Antibody Fv variants against a bacterial DUF35 domain-containing protein

The target is a bacterial DUF35 domain-containing protein, possibly a single domain of it. Its site combines several strands, neighbouring loops and the C-terminal tail.

Target sequence: MIPHRLQLDYNLAPGWLQPWVEALEAGSALARTCAACGKVSFVPLRTCTCGCAEGTWTPLPGTATLERRTEGADGSFALVTFDGADTSTVVRLESFPEEMNRGTIAAAKDGLPALVLRPLTQENTP

Starting Fv: VH: QVQLVQSGAEVKKPGASVKVSCKASGYTFTDYTMHWVRQAPGQGLEWVGWIYPYGGYAFYAQKFRGRVTMTRDTSISTAYMELSRLRSDDTAVYYCARTLSFTRRPYTALDPWGRGTLVTVSS VL: QAVLTQPPSVSGAPGQRVTISCTGSSSNTGAFQKVHWYQQLPGTAPKLLIYENNKRPSGVPDRFSGSKSGTSASLAITGLQAEDEADYYCQSRGNYDTPNVFGGGTQLTVL

Computed backbone of the complex, before any changes:
Amino acid sequence: MIPHRLQLDYNLAPGWLQPWVEALEAGSALARTCAACGKVSFVPLRTCTCGCAEGTWTPLPGTATLERRTEGADGSFALVTFDGADTSTVVRLESFPEEMNRGTIAAAKDGLPALVLRPLTQENTP
Amino acid sequence: QVQLVQSGAEVKKPGASVKVSCKASGYTFTDYTMHWVRQAPGQGLEWVGWIYPYGGYAFYAQKFRGRVTMTRDTSISTAYMELSRLRSDDTAVYYCARTLSFTRRPYTALDPWGRGTLVTVSS
Amino acid sequence: QAVLTQPPSVSGAPGQRVTISCTGSSSNTGAFQKVHWYQQLPGTAPKLLIYENNKRPSGVPDRFSGSKSGTSASLAITGLQAEDEADYYCQSRGNYDTPNVFGGGTQLTVL
Repeated sequence: MIPHRLQLDYNLAPGWLQPWVEALEAGSALARTCAACGKVSFVPLRTCTCGCAEGTWTPLPGTATLERRTEGADGSFALVTFDGADTSTVVRLESFPEEMNRGTIAAAKDGLPALVLRPLTQENTP
Repeated sequence: QVQLVQSGAEVKKPGASVKVSCKASGYTFTDYTMHWVRQAPGQGLEWVGWIYPYGGYAFYAQKFRGRVTMTRDTSISTAYMELSRLRSDDTAVYYCARTLSFTRRPYTALDPWGRGTLVTVSS
Repeated sequence: QAVLTQPPSVSGAPGQRVTISCTGSSSNTGAFQKVHWYQQLPGTAPKLLIYENNKRPSGVPDRFSGSKSGTSASLAITGLQAEDEADYYCQSRGNYDTPNVFGGGTQLTVL
């Protein structure tokens, strides 16, 4: 008997999600806009809550606001709303100060796509 | 009173680069996304890309990826668009335009617009 | 590819009503997406005229109105005046390659 979760070592083809996975790996927030009602979902929904399965890919800035933080055994998490999205999602927090409520999507590590938020800093580049 | 003041007209040879500036005043520069739109002589409006000044995140239309870079300097509330490897068909007026809403949404109507910067590319 | 189609020109006499259509492609610009309209007077930058299908910014006269049905949007101008002679552009969201799309523009001539 296999006593634990089976982790298959093969490339999962994301199918319709391929653009989102590629964006996530590059540290970009790619949302889905419903063709029927215009709702912008991040993470992307295959089928909108209005029932429509048609949509377009919509790039967002990748910045987000934390609504609620939670500490778990495996790290810190938060419910966030990405700027430009109409939905909220759970992200892993990376190195967030206690008072910080703004973050930016982090590029995924090689071979481990994950939805990670790091503290938002204002960068000044002339 | 919200204003977007753009740099002056430029004349360039093919193969050169141009950097157009857009200085914002009358609002919190980092709260609004800035768009760049161009208009060739006698032609319609063509979207180039946007930059979100907080953090400097930008996205470009496919046609310009690899040739355009959008940056900003938050200390002087100024956005920049640089276009490289210029061709004669890059001759256009280049506008900066701000998102209408002070929400952090990048895809809203555009208001106000700068007056435009004419870039002429000729041999 | 995302495309917004407008008639190249329309005309009307002073005091009349004119409409300008904006039609999106069936795949990604013509559904319930929000459409914006801009007026460009000769030699000037575009000016926001209508946003989110039917909303007017402060300072735009109520003789300008917008509507949207299905894959088509419409700008209506009533009580046409000589100063309305301009180019008009619609705008909506597009696809990943061009997330923001303008229509080709409509030249309005006041007779």

All structures and changes in binding described here are computed, not measured. Antibody residues carry the prefix H: (heavy chain) or L: (light chain), target residues have none, and numbering is sequential along each chain. Each mutant is compared with the parent, the best design up to that point.

(1) With phenylalanine in place of H:Trp50 in CDR-H2, the mutant scores below the parent. The tryptophan rests against target Leu60 and Pro61. The mutant cannot be placed reliably, so its contacts are unknown, but the smaller ring probably covers this nonpolar patch less well.

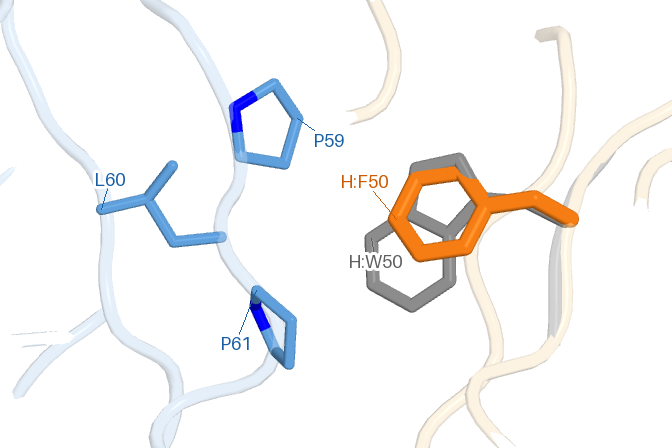
Phenylalanine in place of H:Trp50, overlaid on the parent's pose near Pro59, Leu60 and Pro61, with the old side chain gray, the new one orange and target residues blue. Each close-up shows one of several predicted models, with close polar atoms joined by dashes; the text follows the consensus of the predictions, so the two can differ.

(2) Glutamine in place of H:Tyr57 in CDR-H2 is predicted to bind far more tightly, and this mutant becomes the parent. The tyrosine lies against Thr63 and hydrogen-bonds to Thr104. Glutamine keeps that bond but leans on Pro61 instead. A slimmer, flexible polar side chain may fit better here, although the contacts hardly account for so large a gain.

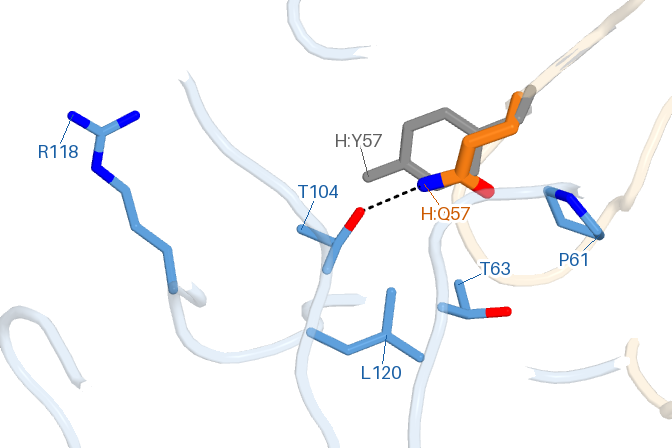
Glutamine in place of H:Tyr57, with target Pro61, Thr63 and Thr104.

(3) Leucine in place of H:Pro106 in CDR-H3 ranks far worse. The proline sits against target Pro61, whereas the mutant has no dependable pose. Proline restricts the backbone, so it may hold the loop in a shape that the bulkier, more flexible leucine does not support.

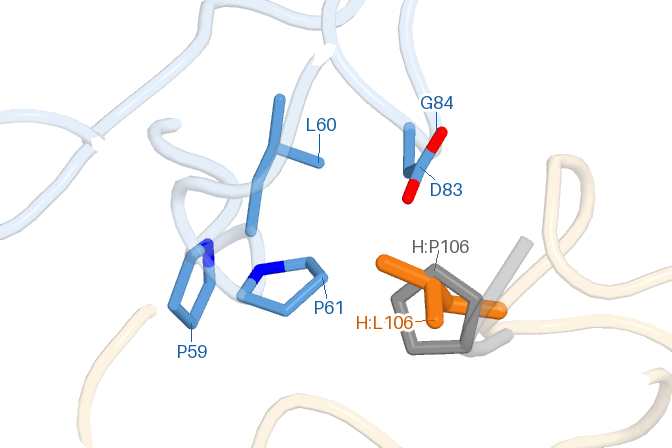
Leucine in place of H:Pro106, with target Leu60, Pro61 and Asp83.

(4) Isoleucine in place of H:Arg104 in CDR-H3 gives a poorer predicted binder. The arginine contacts Asp83 but lies near the like charge of Arg102. Isoleucine removes that pairing, still meets Asp83 and forms a main-chain hydrogen bond with Gly84. Elsewhere H:Thr71 reaches Thr125, but H:Tyr54 loses Thr121 and H:Gln57 loses its bond to Thr104. These losses may outweigh the gains.

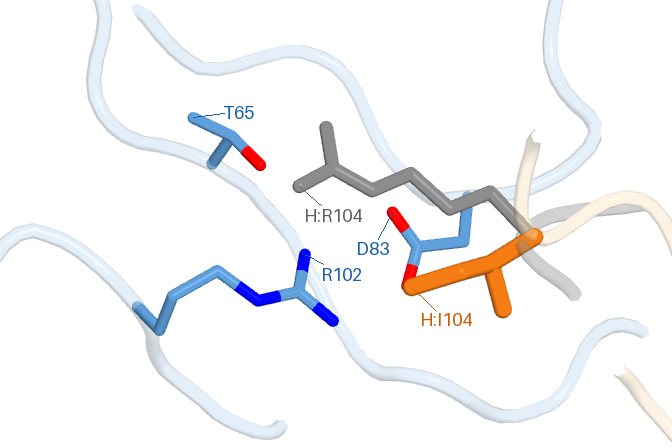
Isoleucine in place of H:Arg104, with target Thr65, Asp83 and Arg102.

(5) With glutamine in place of L:Arg93 in CDR-L3, the mutant scores above the parent and replaces it. Arginine hydrogen-bonds to target Thr33, while glutamine bonds to Thr58 as well. An amide can both donate and accept hydrogen bonds, which plausibly suits these strand hydroxyls. H:Thr71 also gains contact with Thr125.

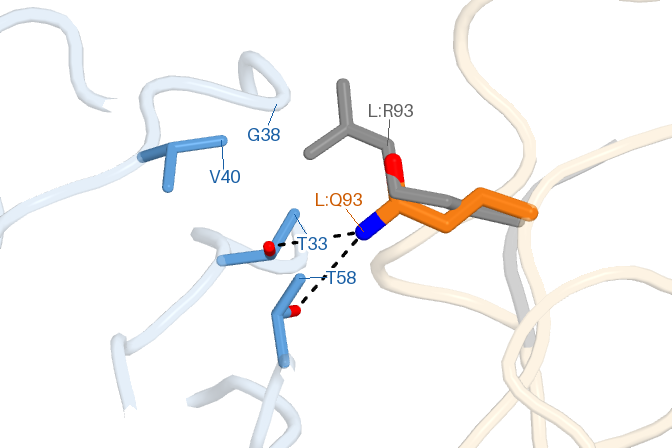
Glutamine in place of L:Arg93, with target Thr33 and Thr58.

(6) Alanine in place of L:Gly30 in CDR-L1 ranks about level with the parent and is not kept. Glycine only grazes Thr33, Cys34, Ala35 and Gly38, whereas alanine settles against Ala35, Gly55 and Thr56. The closer contact brings no evident benefit.

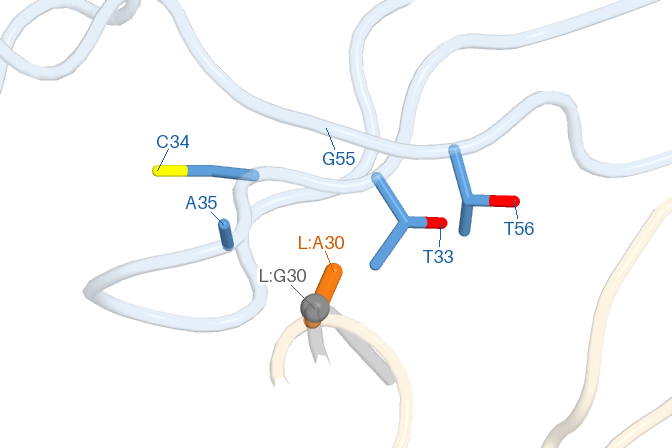
Alanine in place of L:Gly30, with target Ala35, Gly55 and Thr56.

(7) Arginine in place of H:Tyr52 in CDR-H2 is predicted to bind far more weakly. In the parent, the tyrosine lies on Thr63 and hydrogen-bonds to Arg102. The mutant's pose is uncertain, but a likely cause is the exchange of this bonding ring for a positive charge beside the target's arginine.

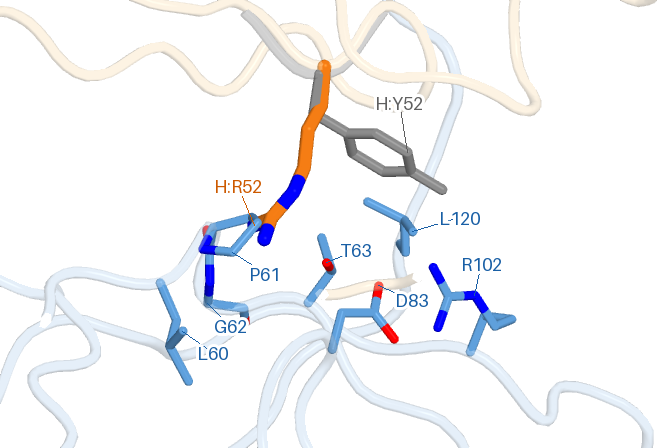
Arginine in place of H:Tyr52, overlaid on the parent's pose near target Thr63 and Arg102.

(8) Tyrosine in place of L:Asn95 in CDR-L3 scores far below the parent. The asparagine makes only glancing contact with Trp57, as the tyrosine does with Thr56. These contacts do not explain the drop, which might instead reflect a change in loop shape.

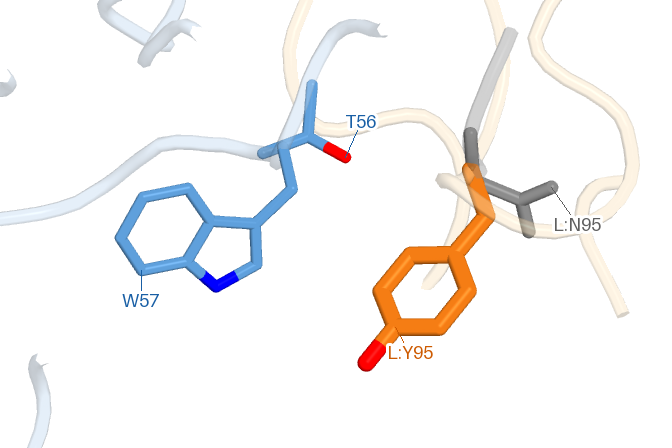
Tyrosine in place of L:Asn95, with target Thr56 and Trp57.

(9) Tyrosine in place of H:Arg105 in CDR-H3 leaves predicted binding about the same, and the parent stays. Arginine forms a salt bridge with Asp86 and hydrogen-bonds to the backbone of Gly84 and Ala85. Tyrosine gives up these bonds and lies against Val40, Thr58, Leu60 and Gly84, while H:Arg104 gains a salt bridge with Asp83. The exchange appears roughly even.

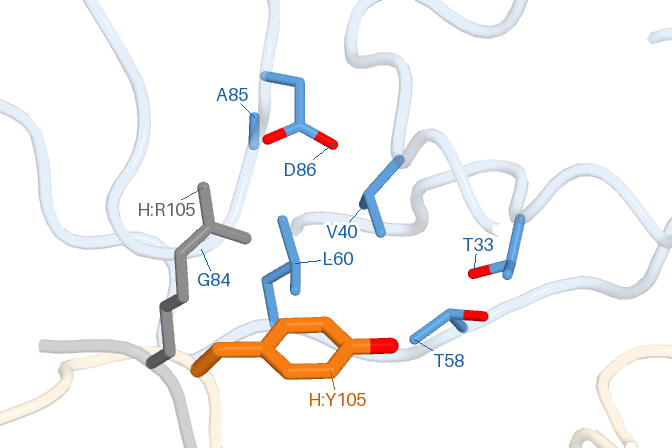
Tyrosine in place of H:Arg105, with target Val40, Leu60, Gly84 and Asp86.

(10) With aspartate in place of H:Arg104, the mutant ranks worse. In this parent the arginine hydrogen-bonds to Thr65 and contacts Asp83 and Arg102. Aspartate retains only Asp83, although framework H:Thr74 gains a hydrogen bond to Gln122. Reversing the charge might seem to suit Arg102, but it sets an acid beside Asp83, which may be unfavorable.

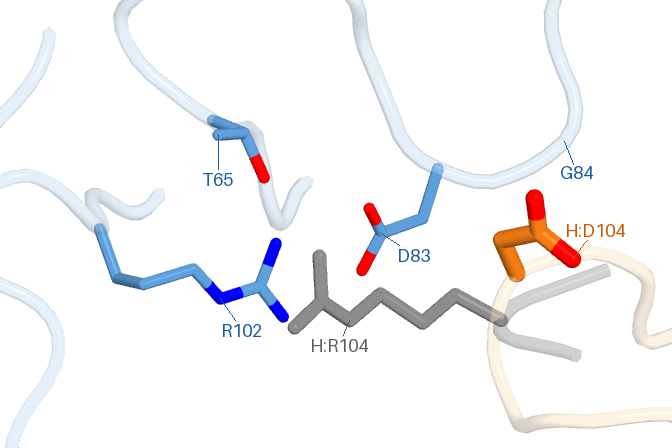
Aspartate in place of H:Arg104, with target Thr65, Asp83 and Arg102.

(11) Arginine in place of H:Tyr54 in CDR-H2 makes a poorer predicted binder. The tyrosine lies along Leu120, Thr121 and Gln122 at the start of the target's tail. Arginine keeps only Leu120 and comes close to Arg102, so lost packing and charge repulsion probably both contribute.

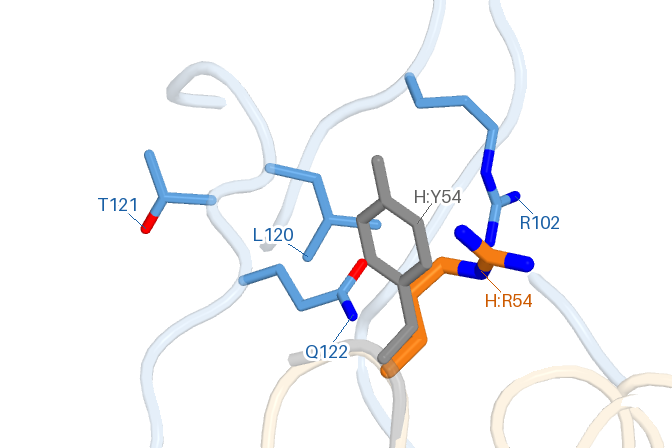
Arginine in place of H:Tyr54, with target Arg102, Leu120 and Gln122.

(12) Isoleucine in place of H:Thr33 in CDR-H1 ranks better and is carried forward. Threonine has no lasting contact with the target, and isoleucine only brushes Pro61, but H:Pro106 now also reaches Leu60. The benefit may be indirect, with the larger nonpolar side chain supporting the residues around this patch.

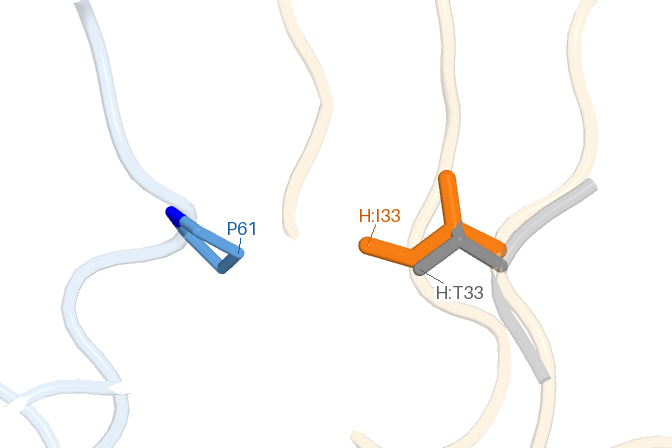
Isoleucine in place of H:Thr33, with target Pro61.

(13) Phenylalanine in place of H:Tyr54 scores on a par with the parent and is not adopted. Both rings contact Leu120 and Gln122, and phenylalanine adds Thr121. Together with the arginine mutant, this suggests that the ring matters and the hydroxyl is dispensable.

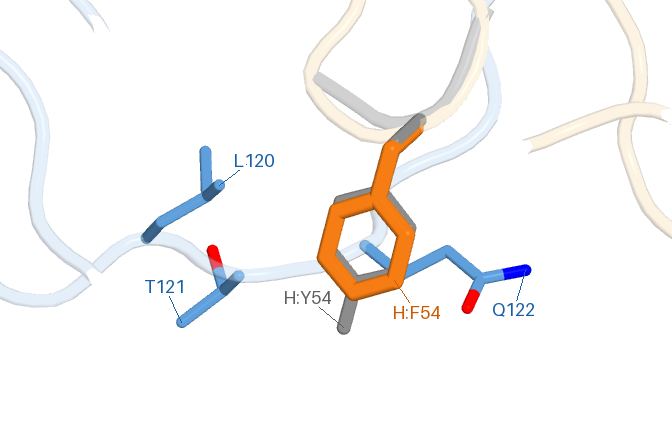
Phenylalanine in place of H:Tyr54, with target Leu120, Thr121 and Gln122.

(14) Proline in place of H:Arg104 gives a comparable predicted binder, and the parent is retained. Proline still touches Asp83 but forfeits the salt bridge that arginine makes with it here, along with the contact to Arg102, and H:Pro106 loses Leu60. Relief of charge repulsion may offset these losses. Since isoleucine also removes the charge yet ranks worse in an earlier parent, proline's rigidity may help too.

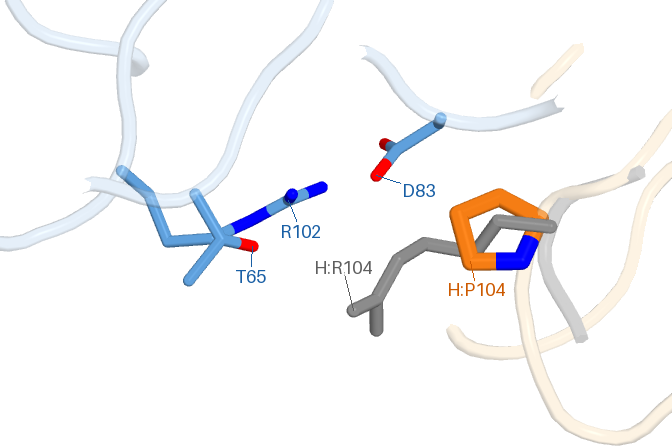
Proline in place of H:Arg104, with target Thr65, Asp83 and Arg102.

The best design is mutant 12, which ranks far better than the start. It combines glutamine in place of H:Tyr57, glutamine in place of L:Arg93 and isoleucine in place of H:Thr33.

Final Fv: VH: QVQLVQSGAEVKKPGASVKVSCKASGYTFTDYIMHWVRQAPGQGLEWVGWIYPYGGQAFYAQKFRGRVTMTRDTSISTAYMELSRLRSDDTAVYYCARTLSFTRRPYTALDPWGRGTLVTVSS VL: QAVLTQPPSVSGAPGQRVTISCTGSSSNTGAFQKVHWYQQLPGTAPKLLIYENNKRPSGVPDRFSGSKSGTSASLAITGLQAEDEADYYCQSQGNYDTPNVFGGGTQLTVL

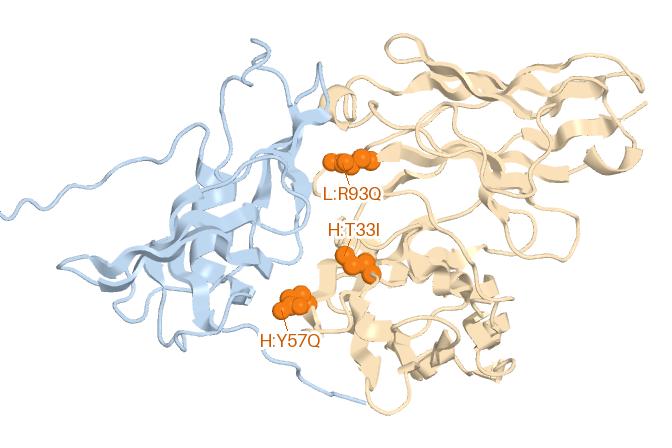
The final complex, with the target pale blue, the binder pale orange and side chains that differ from the start as orange spheres.

The predictions favor a binder that surrounds target Pro59, Leu60 and Pro61 with rings and nonpolar groups: tryptophan at H:50, proline at H:106 and isoleucine nearby at H:33. H:Phe59, H:Tyr107, L:Tyr96 and L:Pro99 also meet Pro59, though no mutation tests them. Near the strand threonines, glutamine is preferred at H:57 and L:93. Tyrosine suits H:52, and either tyrosine or phenylalanine suits H:54 against the tail. H:105 accepts arginine or tyrosine, and H:104 arginine or proline.

The predictions disfavor arginine at H:52 or H:54 near target Arg102, isoleucine or aspartate at H:104, phenylalanine at H:50, leucine at H:106 and tyrosine at L:95.